Designing a nanobody against ATG12

The target is the ubiquitin-like protein ATG12 from Neocallimastigaceae: MSEKIIVRFRAVGDAPLLKSPVFKVDGNKEFSTLINGLKIKLKQCSNLHFYINNSFSPSPDEIINNLYKCFGSGGELQVNYANMPAYG

The starting nanobody, numbered sequentially along its chain, is: DVQLVESGGGLVQAGGSLGLSCAASGTISKYNTMGWYRQAPGKQREMVATSTSGGTTTYADSAKGRFTISRDNAKNTVYLQMNSLKPEDTAVYYCNYRDLIIPGLSQEYWGQGTQVTVSS

Predicted complex (target, then binder):
Amino acid sequence: MSEKIIVRFRAVGDAPLLKSPVFKVDGNKEFSTLINGLKIKLKQCSNLHFYINNSFSPSPDEIINNLYKCFGSGGELQVNYANMPAYG
Amino acid sequence: DVQLVESGGGLVQAGGSLGLSCAASGTISKYNTMGWYRQAPGKQREMVATSTSGGTTTYADSAKGRFTISRDNAKNTVYLQMNSLKPEDTAVYYCNYRDLIIPGLSQEYWGQGTQVTVSS
Repeated sequence: MSEKIIVRFRAVGDAPLLKSPVFKVDGNKEFSTLINGLKIKLKQCSNLHFYINNSFSPSPDEIINNLYKCFGSGGELQVNYANMPAYG
Repeated sequence: DVQLVESGGGLVQAGGSLGLSCAASGTISKYNTMGWYRQAPGKQREMVATSTSGGTTTYADSAKGRFTISRDNAKNTVYLQMNSLKPEDTAVYYCNYRDLIIPGLSQEYWGQGTQVTVSS
């Protein structure tokens, strides 16, 4: 079975807040799994932009375990989401 | 969010029985798994039994034949009936709620735990 990755979503700007922003995802899944899951939880967010740190926007087919290895910290992968594109 | 309220722990003699319950409240999803985990001092937390909202149950080998998980979907409550208890069943028992959002992605919630102590 695949390794589970803890993902913390963070709303940026006026994006809708999650009351419970922490998720577990199979590390062998693609980033699109996180995109689709967040859209389900927010119910109205067809125009969200996703990025890690200041500006890295993963492609939907990027493997989550690779993102975790590159950008994970403190046992978690933080993924920002916004109504506007990331800058910088 | 989901809040979990556990009850039913206590002290019982070996060979005895004890029932645990856990009520979930808040934003309850259609597809979820509730279950019981336990952790003895100095050991890792381990699965004891789980029950999906669709009625599928899973038991650890140590629990098979002695423990029964059941749930009341109308009350969002899961129960663990523990029979033929042994001193090695002594642990803090934790309720777990897992919200399956899509395949491979979930959110998980834990109760505060309830102590079960089985005297020899």

All structures and binding outcomes here are computational estimates, and none has been measured.

The first design, Ile101Tyr + Tyr109Arg, is predicted to bind far worse than the start. In the starting nanobody, Ile101 of the CDR3 loop rests against the target's Phe23, Ile40 and Lys41, while Tyr109 lies on target Ser20. The variant has no reliable placement, so its new contacts are unknown.

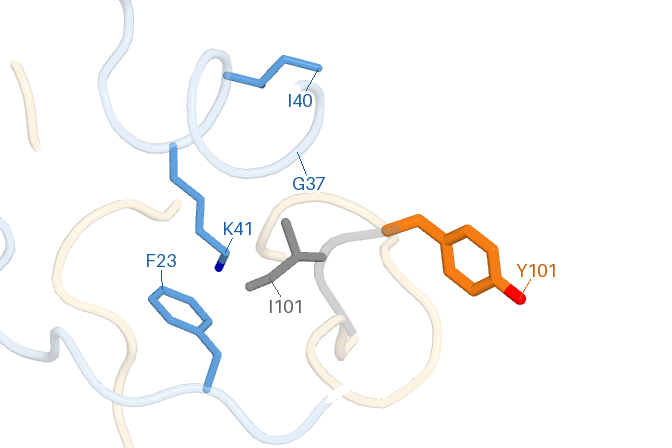
Ile101Tyr is shown with the old side chain gray, the new one orange, and target Phe23, Gly37, Ile40 and Lys41 blue. The close-ups each come from a single predicted structure, whose polar contacts are dashed; the text counts only contacts that most of the models share.

Pro103Ser + Gly104Asn + Gln107Trp scores far below the start. Originally, Pro103 only grazes the target and Gly104 makes a backbone hydrogen bond with target Asp26. Gln107 packs on target Phe23 and hydrogen-bonds to Lys41 and the backbone of Ser20 and Val22. Tryptophan probably cannot reproduce that network, though the variant's position is too uncertain to tell.

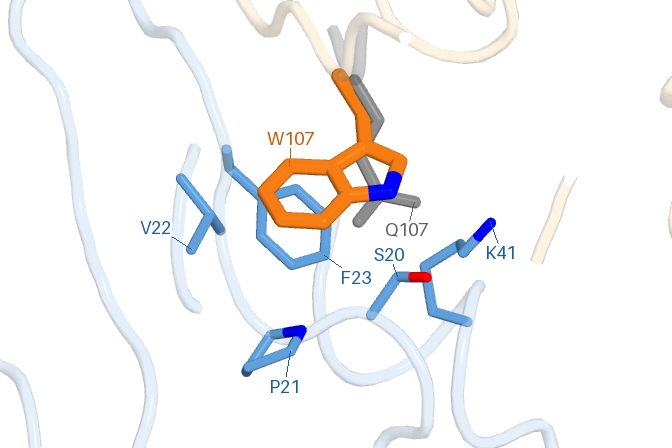
Gln107Trp is overlaid on the earlier pose near target Ser20, Val22, Phe23 and Lys41.

Leu105Tyr + Gln107Tyr is predicted to be severely damaging, with no dependable pose. The binder's Leu105 normally sits against Phe23 and Val25 on a target strand and Gly37 on a target helix. Tyrosine may be too bulky there, but the loss of the Gln107 amide could matter just as much.

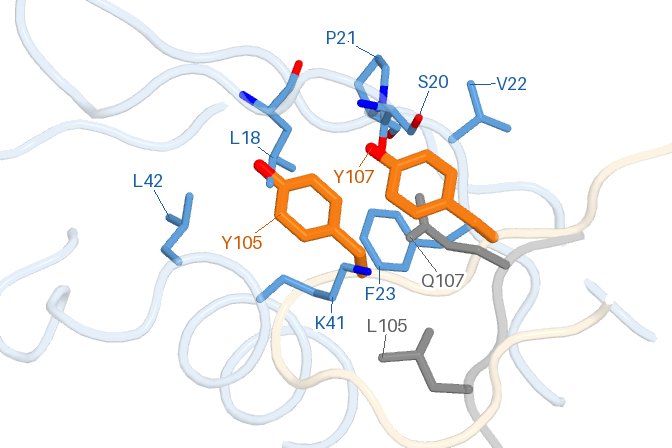
Leu105Tyr + Gln107Tyr is overlaid on the earlier pose near target Ser20, Val22, Phe23 and Lys41.

With Pro103Thr + Tyr109Ser, predicted binding falls sharply and the model cannot place the nanobody with confidence. The old contacts are modest: Pro103 brushes target Lys29 and Thr33, and Tyr109 leans on target Ser20. Proline restricts the backbone, so its role may be to shape the loop.

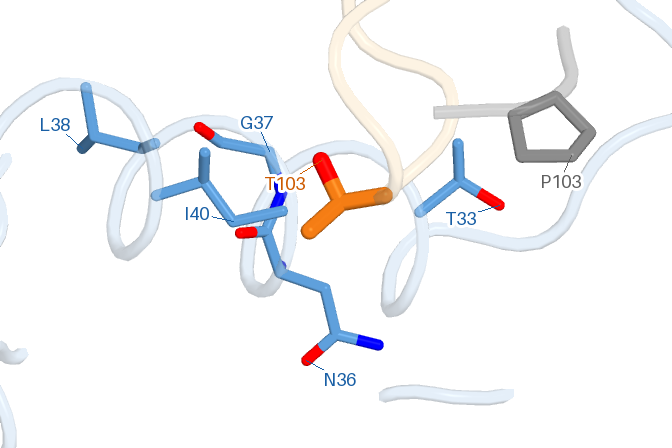
Pro103Thr is overlaid on the earlier pose near target Thr33, Asn36 and Gly37.

Arg98Thr + Ile101Val + Ile102Tyr is predicted to boost binding and becomes the current lead. Ile102 touched Thr33 and Asn36 on the target helix; Tyr102 also covers Gly37 and Ile40 and hydrogen-bonds to Asn36. Val101 keeps target Phe23 and Lys41 but trades Ile40 for Gly37. The binder's Glu108 adds packing to its salt bridge with target Lys24, and position 98 has no lasting contact either way. Broader coverage of the helix plausibly helps, though no swap can be credited alone.

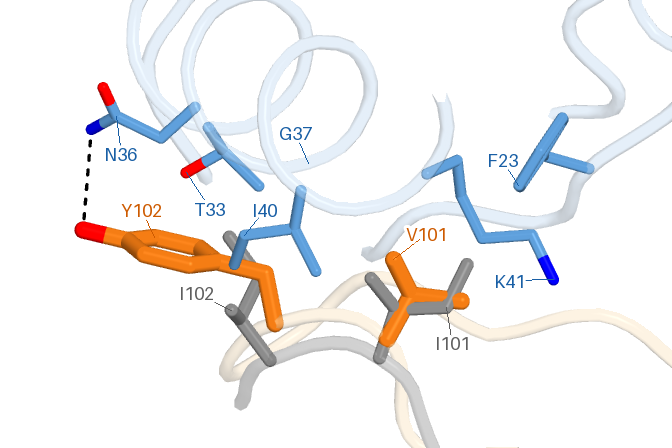
Ile102Tyr and Ile101Val are shown with target Phe23, Thr33, Asn36, Gly37, Ile40 and Lys41.

Tyr102Thr + Tyr109Pro scores far below the current lead and yields no trustworthy pose. Threonine is probably too short to span the helix as Tyr102 does. Tyr109 now only skims target Ser20 and Lys41, but proline there could distort the end of CDR3.

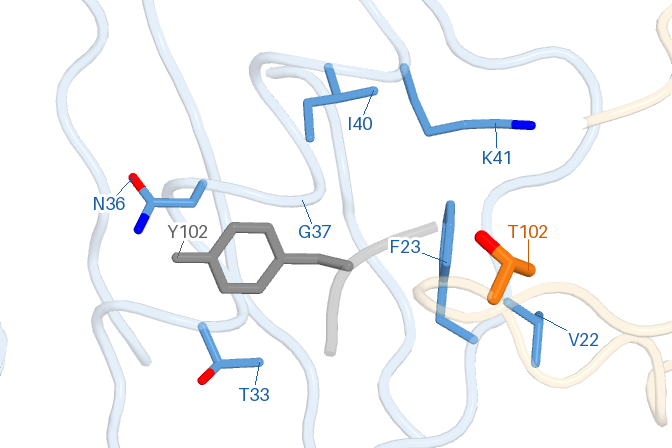
Tyr102Thr is overlaid on the earlier pose near target Thr33, Asn36, Gly37 and Ile40.

Leu105Tyr + Ser106Lys is predicted to diminish binding greatly, leaving the placement unresolved. In the current lead, Ser106 pairs its backbone with target Lys24, so a lysine here might bring like charges together. Tyrosine at 105 again accompanies a large loss, consistent with limited room beside target Phe23 and Val25.

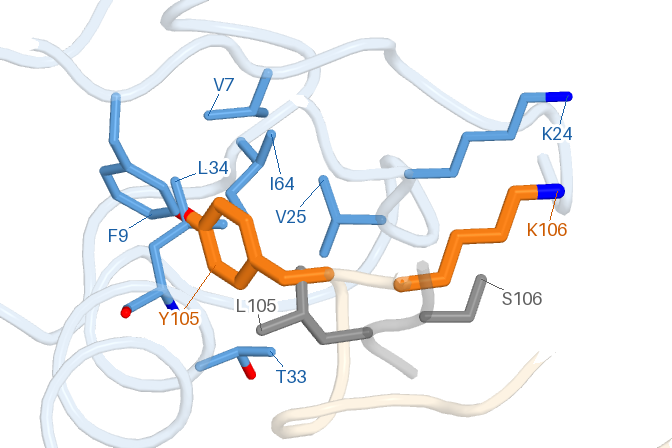
Leu105Tyr + Ser106Lys is overlaid on the earlier pose near target Lys24, Val25, Thr33 and Leu34.

Gly104Thr + Leu105Ile + Tyr109Phe is predicted to bind much worse, and no convincing pose emerges. Threonine and isoleucine both branch close to the backbone. That could disturb the stretch where Gly104 bonds to target Asp26 and Leu105 meets target Val25. The phenylalanine merely removes a hydroxyl at the edge of the interface.

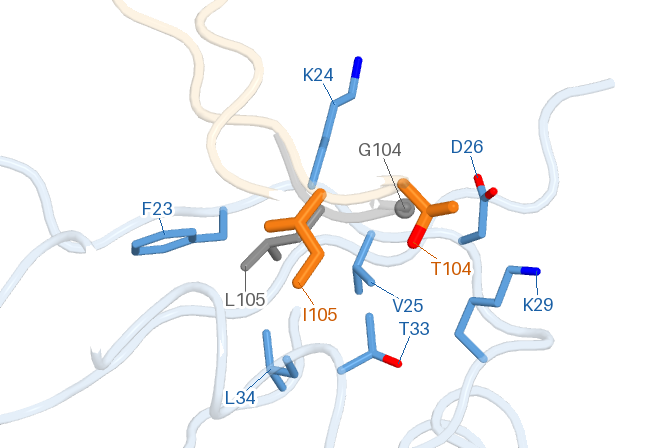
Leu105Ile and Gly104Thr are shown with target Phe23, Val25, Asp26, Lys29 and Thr33.

For Tyr102Val + Gly104Ala, the prediction is a steep drop in binding. Val102 reaches only target Gly37, giving up the rest of the helix and the hydrogen bond to Asn36. Ala104 keeps the backbone bond to target Asp26 and adds packing on Asp26 and Lys29, while the binder's Asp1 gains a bond to the backbone of target Ser20. These gains apparently fail to offset the lost helix coverage.

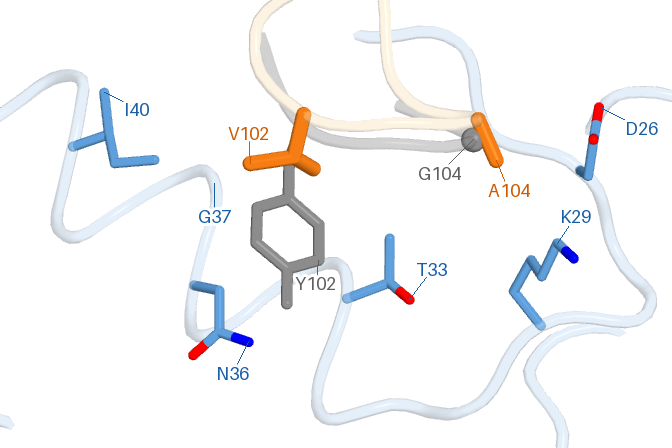
Gly104Ala and Tyr102Val are shown with target Asp26, Lys29, Thr33, Asn36, Gly37 and Ile40.

Gly104Ile + Gln107Leu scores far below the current lead, with no credible binding geometry. Leucine's side chain cannot make the hydrogen bonds that Gln107 offers target Ser20, Val22 and Lys41. Isoleucine may also restrict a backbone shape that glycine adopts easily.

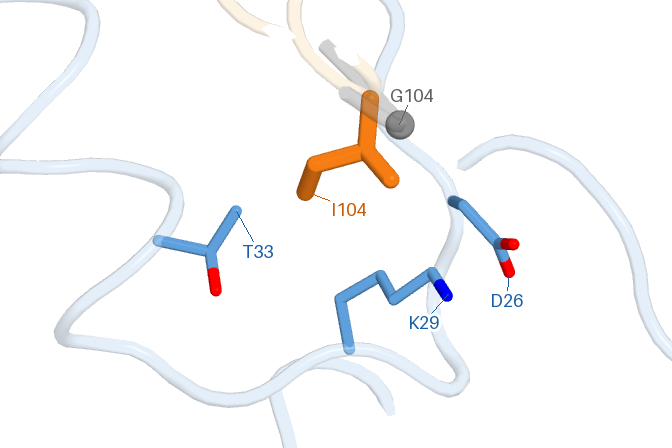
Gly104Ile is shown with target Asp26, Lys29 and Thr33.

Val101Ala + Tyr102Arg is predicted to be highly damaging, and the nanobody's position becomes uncertain. Alanine offers less nonpolar surface to target Phe23, Gly37 and Lys41. Arginine replaces a flat ring with a flexible, positive side chain, which may be unwelcome near the target's lysines.

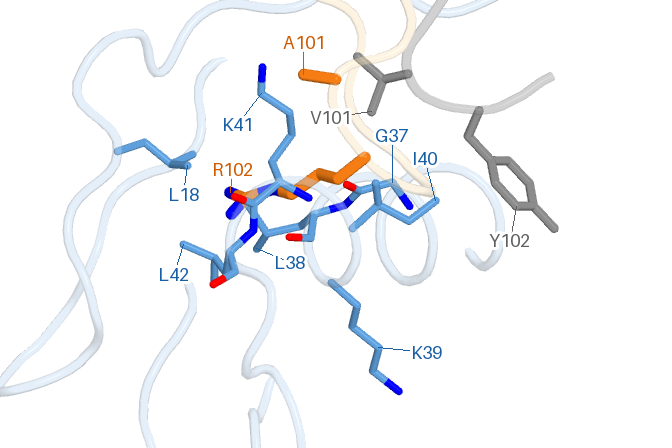
Tyr102Arg + Val101Ala is overlaid on the earlier pose near target Gly37, Lys39, Ile40 and Lys41.

Leu100His + Ser106Thr is predicted to be advantageous and takes over as the current lead, retaining the earlier accepted swaps. Neither residue at 100 touches the target consistently, and Thr106 makes the same backbone bond to target Lys24 as serine did. The contacts therefore do not explain the gain, although threonine's preference for strand conformations might steady this segment.

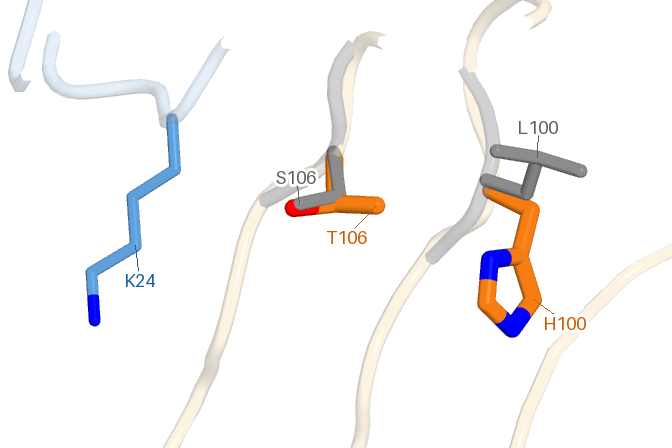
Ser106Thr and Leu100His are shown with target Lys24.

Asp99Ser + Gly104Phe is predicted to bind worse than the new lead. Ser99 loses the aspartate's salt bridge to target Lys41, and the binder's Val101 loses its packing on Gly37 and Lys41. Phe104 retains the backbone bond to target Asp26 and packs on Asp26 and Lys29. A large side chain can thus fit at 104 in the model, which suggests the missing charge pair contributes to the decline.

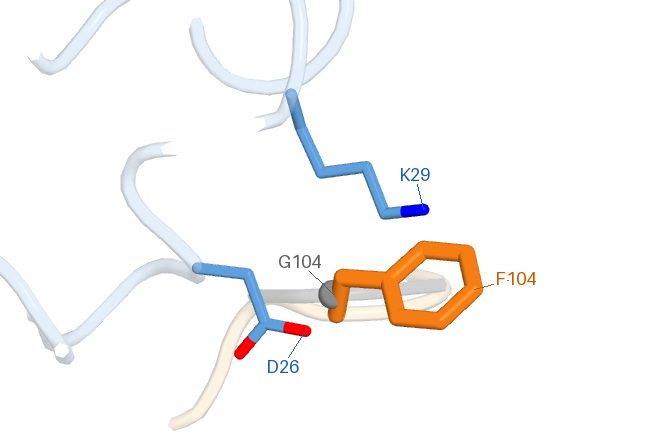
Gly104Phe is shown with target Asp26 and Lys29.

Thr52Ser + Tyr102Pro + Glu108Asp is predicted to diminish binding drastically. Pro102 touches only target Ile40. The binder's Val101 comes away from target Phe23 and Lys41, and Gly104 loses its bond to Asp26, suggesting that proline reshapes the loop. The shorter Asp108 keeps the salt bridge to target Lys24 but not the packing. Position 52, in CDR2, has no stable contact before or after.

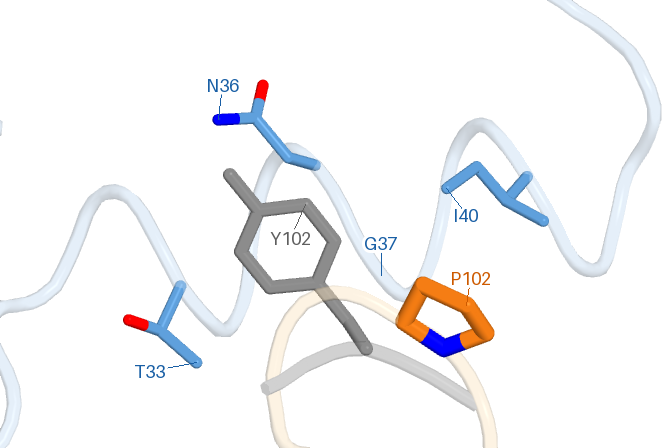
Tyr102Pro is shown with target Thr33, Asn36, Gly37 and Ile40.

Asp99Phe + Val101Phe + Leu105Val scores far below the current lead. Phe99 barely reaches target Lys41 and cannot form a salt bridge. Phe101 meets the same target residues as valine, while Val105 keeps Phe23 and Val25 but exchanges Gly37 for Thr33. The lost charge pair is the clearest change, though the nonpolar fit may also suffer.

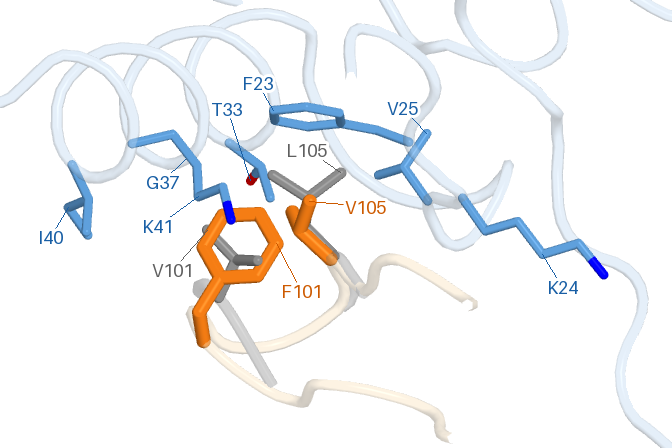
Leu105Val and Val101Phe are shown with target Phe23, Val25, Thr33, Gly37, Ile40 and Lys41.

Tyr102His + Tyr109Phe is predicted to be tolerated, scoring about level with the current lead, which stays in place. His102 packs on target Thr33 and Asn36 but loses Gly37, Ile40 and the hydrogen bond, while Phe109 settles onto target Ser20. The binder's Gln107 also loses its bond to target Val22, and Glu108 its packing on Lys24. The contacts do not explain why this costs so little, but rings at both positions may preserve enough of the fit.

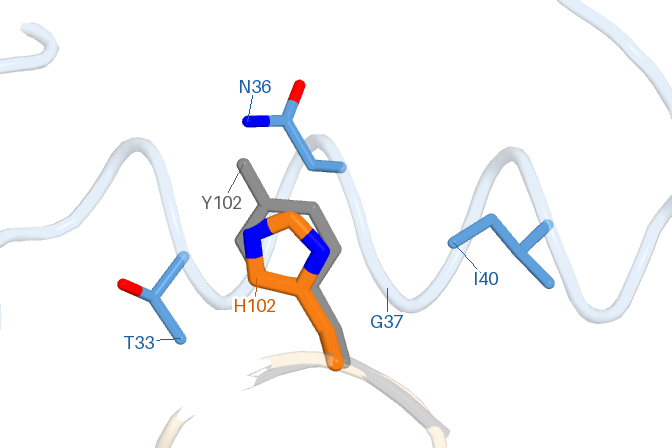
Tyr102His is shown with target Thr33, Asn36, Gly37 and Ile40.

Val101Ser + Tyr102Val + Pro103Ile is predicted to bind far worse. The small, polar Ser101 leaves target Phe23 and Gly37 and only grazes Lys41. Val102 packs on target Gly37, Ile40 and Lys41 instead of reaching Thr33 and Asn36, and Ile103 just brushes Thr33. Gly104 also loses its bond to target Asp26, so the loop's tip appears to have shifted.

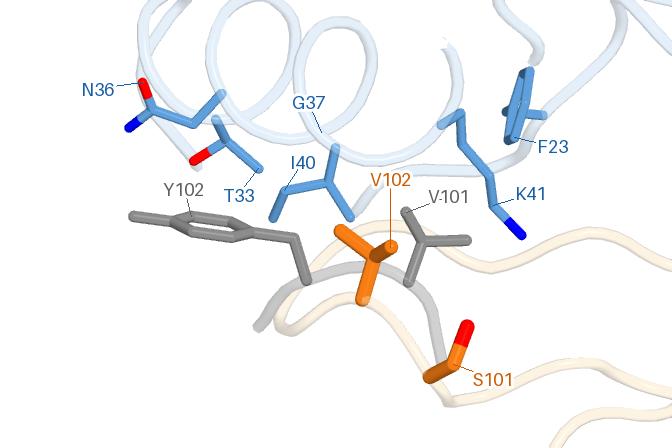
Tyr102Val and Val101Ser are shown with target Phe23, Thr33, Asn36, Gly37, Ile40 and Lys41.

The best design overall carries Arg98Thr + Leu100His + Ile101Val + Ile102Tyr + Ser106Thr. It is predicted to bind far better than the start, with moderate confidence in the modelled interface.

Its sequence is: DVQLVESGGGLVQAGGSLGLSCAASGTISKYNTMGWYRQAPGKQREMVATSTSGGTTTYADSAKGRFTISRDNAKNTVYLQMNSLKPEDTAVYYCNYTDHVYPGLTQEYWGQGTQVTVSS

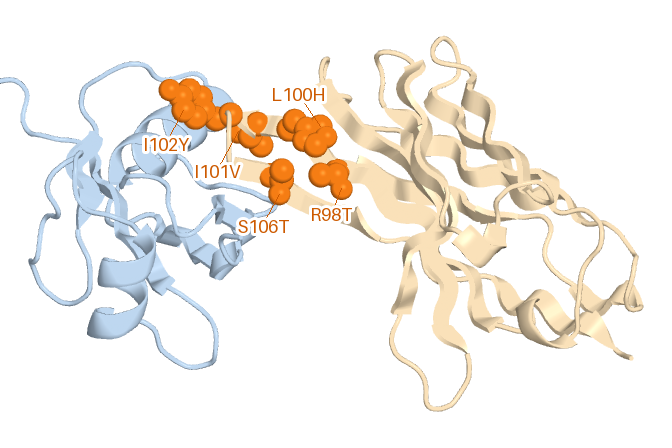
The final complex shows the target in pale blue, the binder in pale orange, and side chains that differ from the start as orange spheres.

The predictions favor a CDR3 that pairs its backbone with the target's strand, through binder positions 104 and 106 to Asp26 and Lys24, while covering the neighboring helix. Valine at 101 and leucine at 105 supply nonpolar packing around target Phe23 and Gly37. Position 102 suits a ring: tyrosine spans the helix from Thr33 to Ile40, and histidine appears acceptable alongside Phe109. Around this core, the binder's Asp99 and Glu108 pair with target Lys41 and Lys24, Gln107 supplies hydrogen bonds, and the framework's Asp1 meets target Lys19 and Ser20.

The predictions also favor keeping Pro103, Gly104 and an aromatic residue at 109. They argue against removing the charge at 99, replacing Leu105 or Gln107, putting very small or aromatic side chains at 101, or using threonine, valine, proline or arginine at 102. Every design combines swaps, so these preferences remain inferences about individual positions.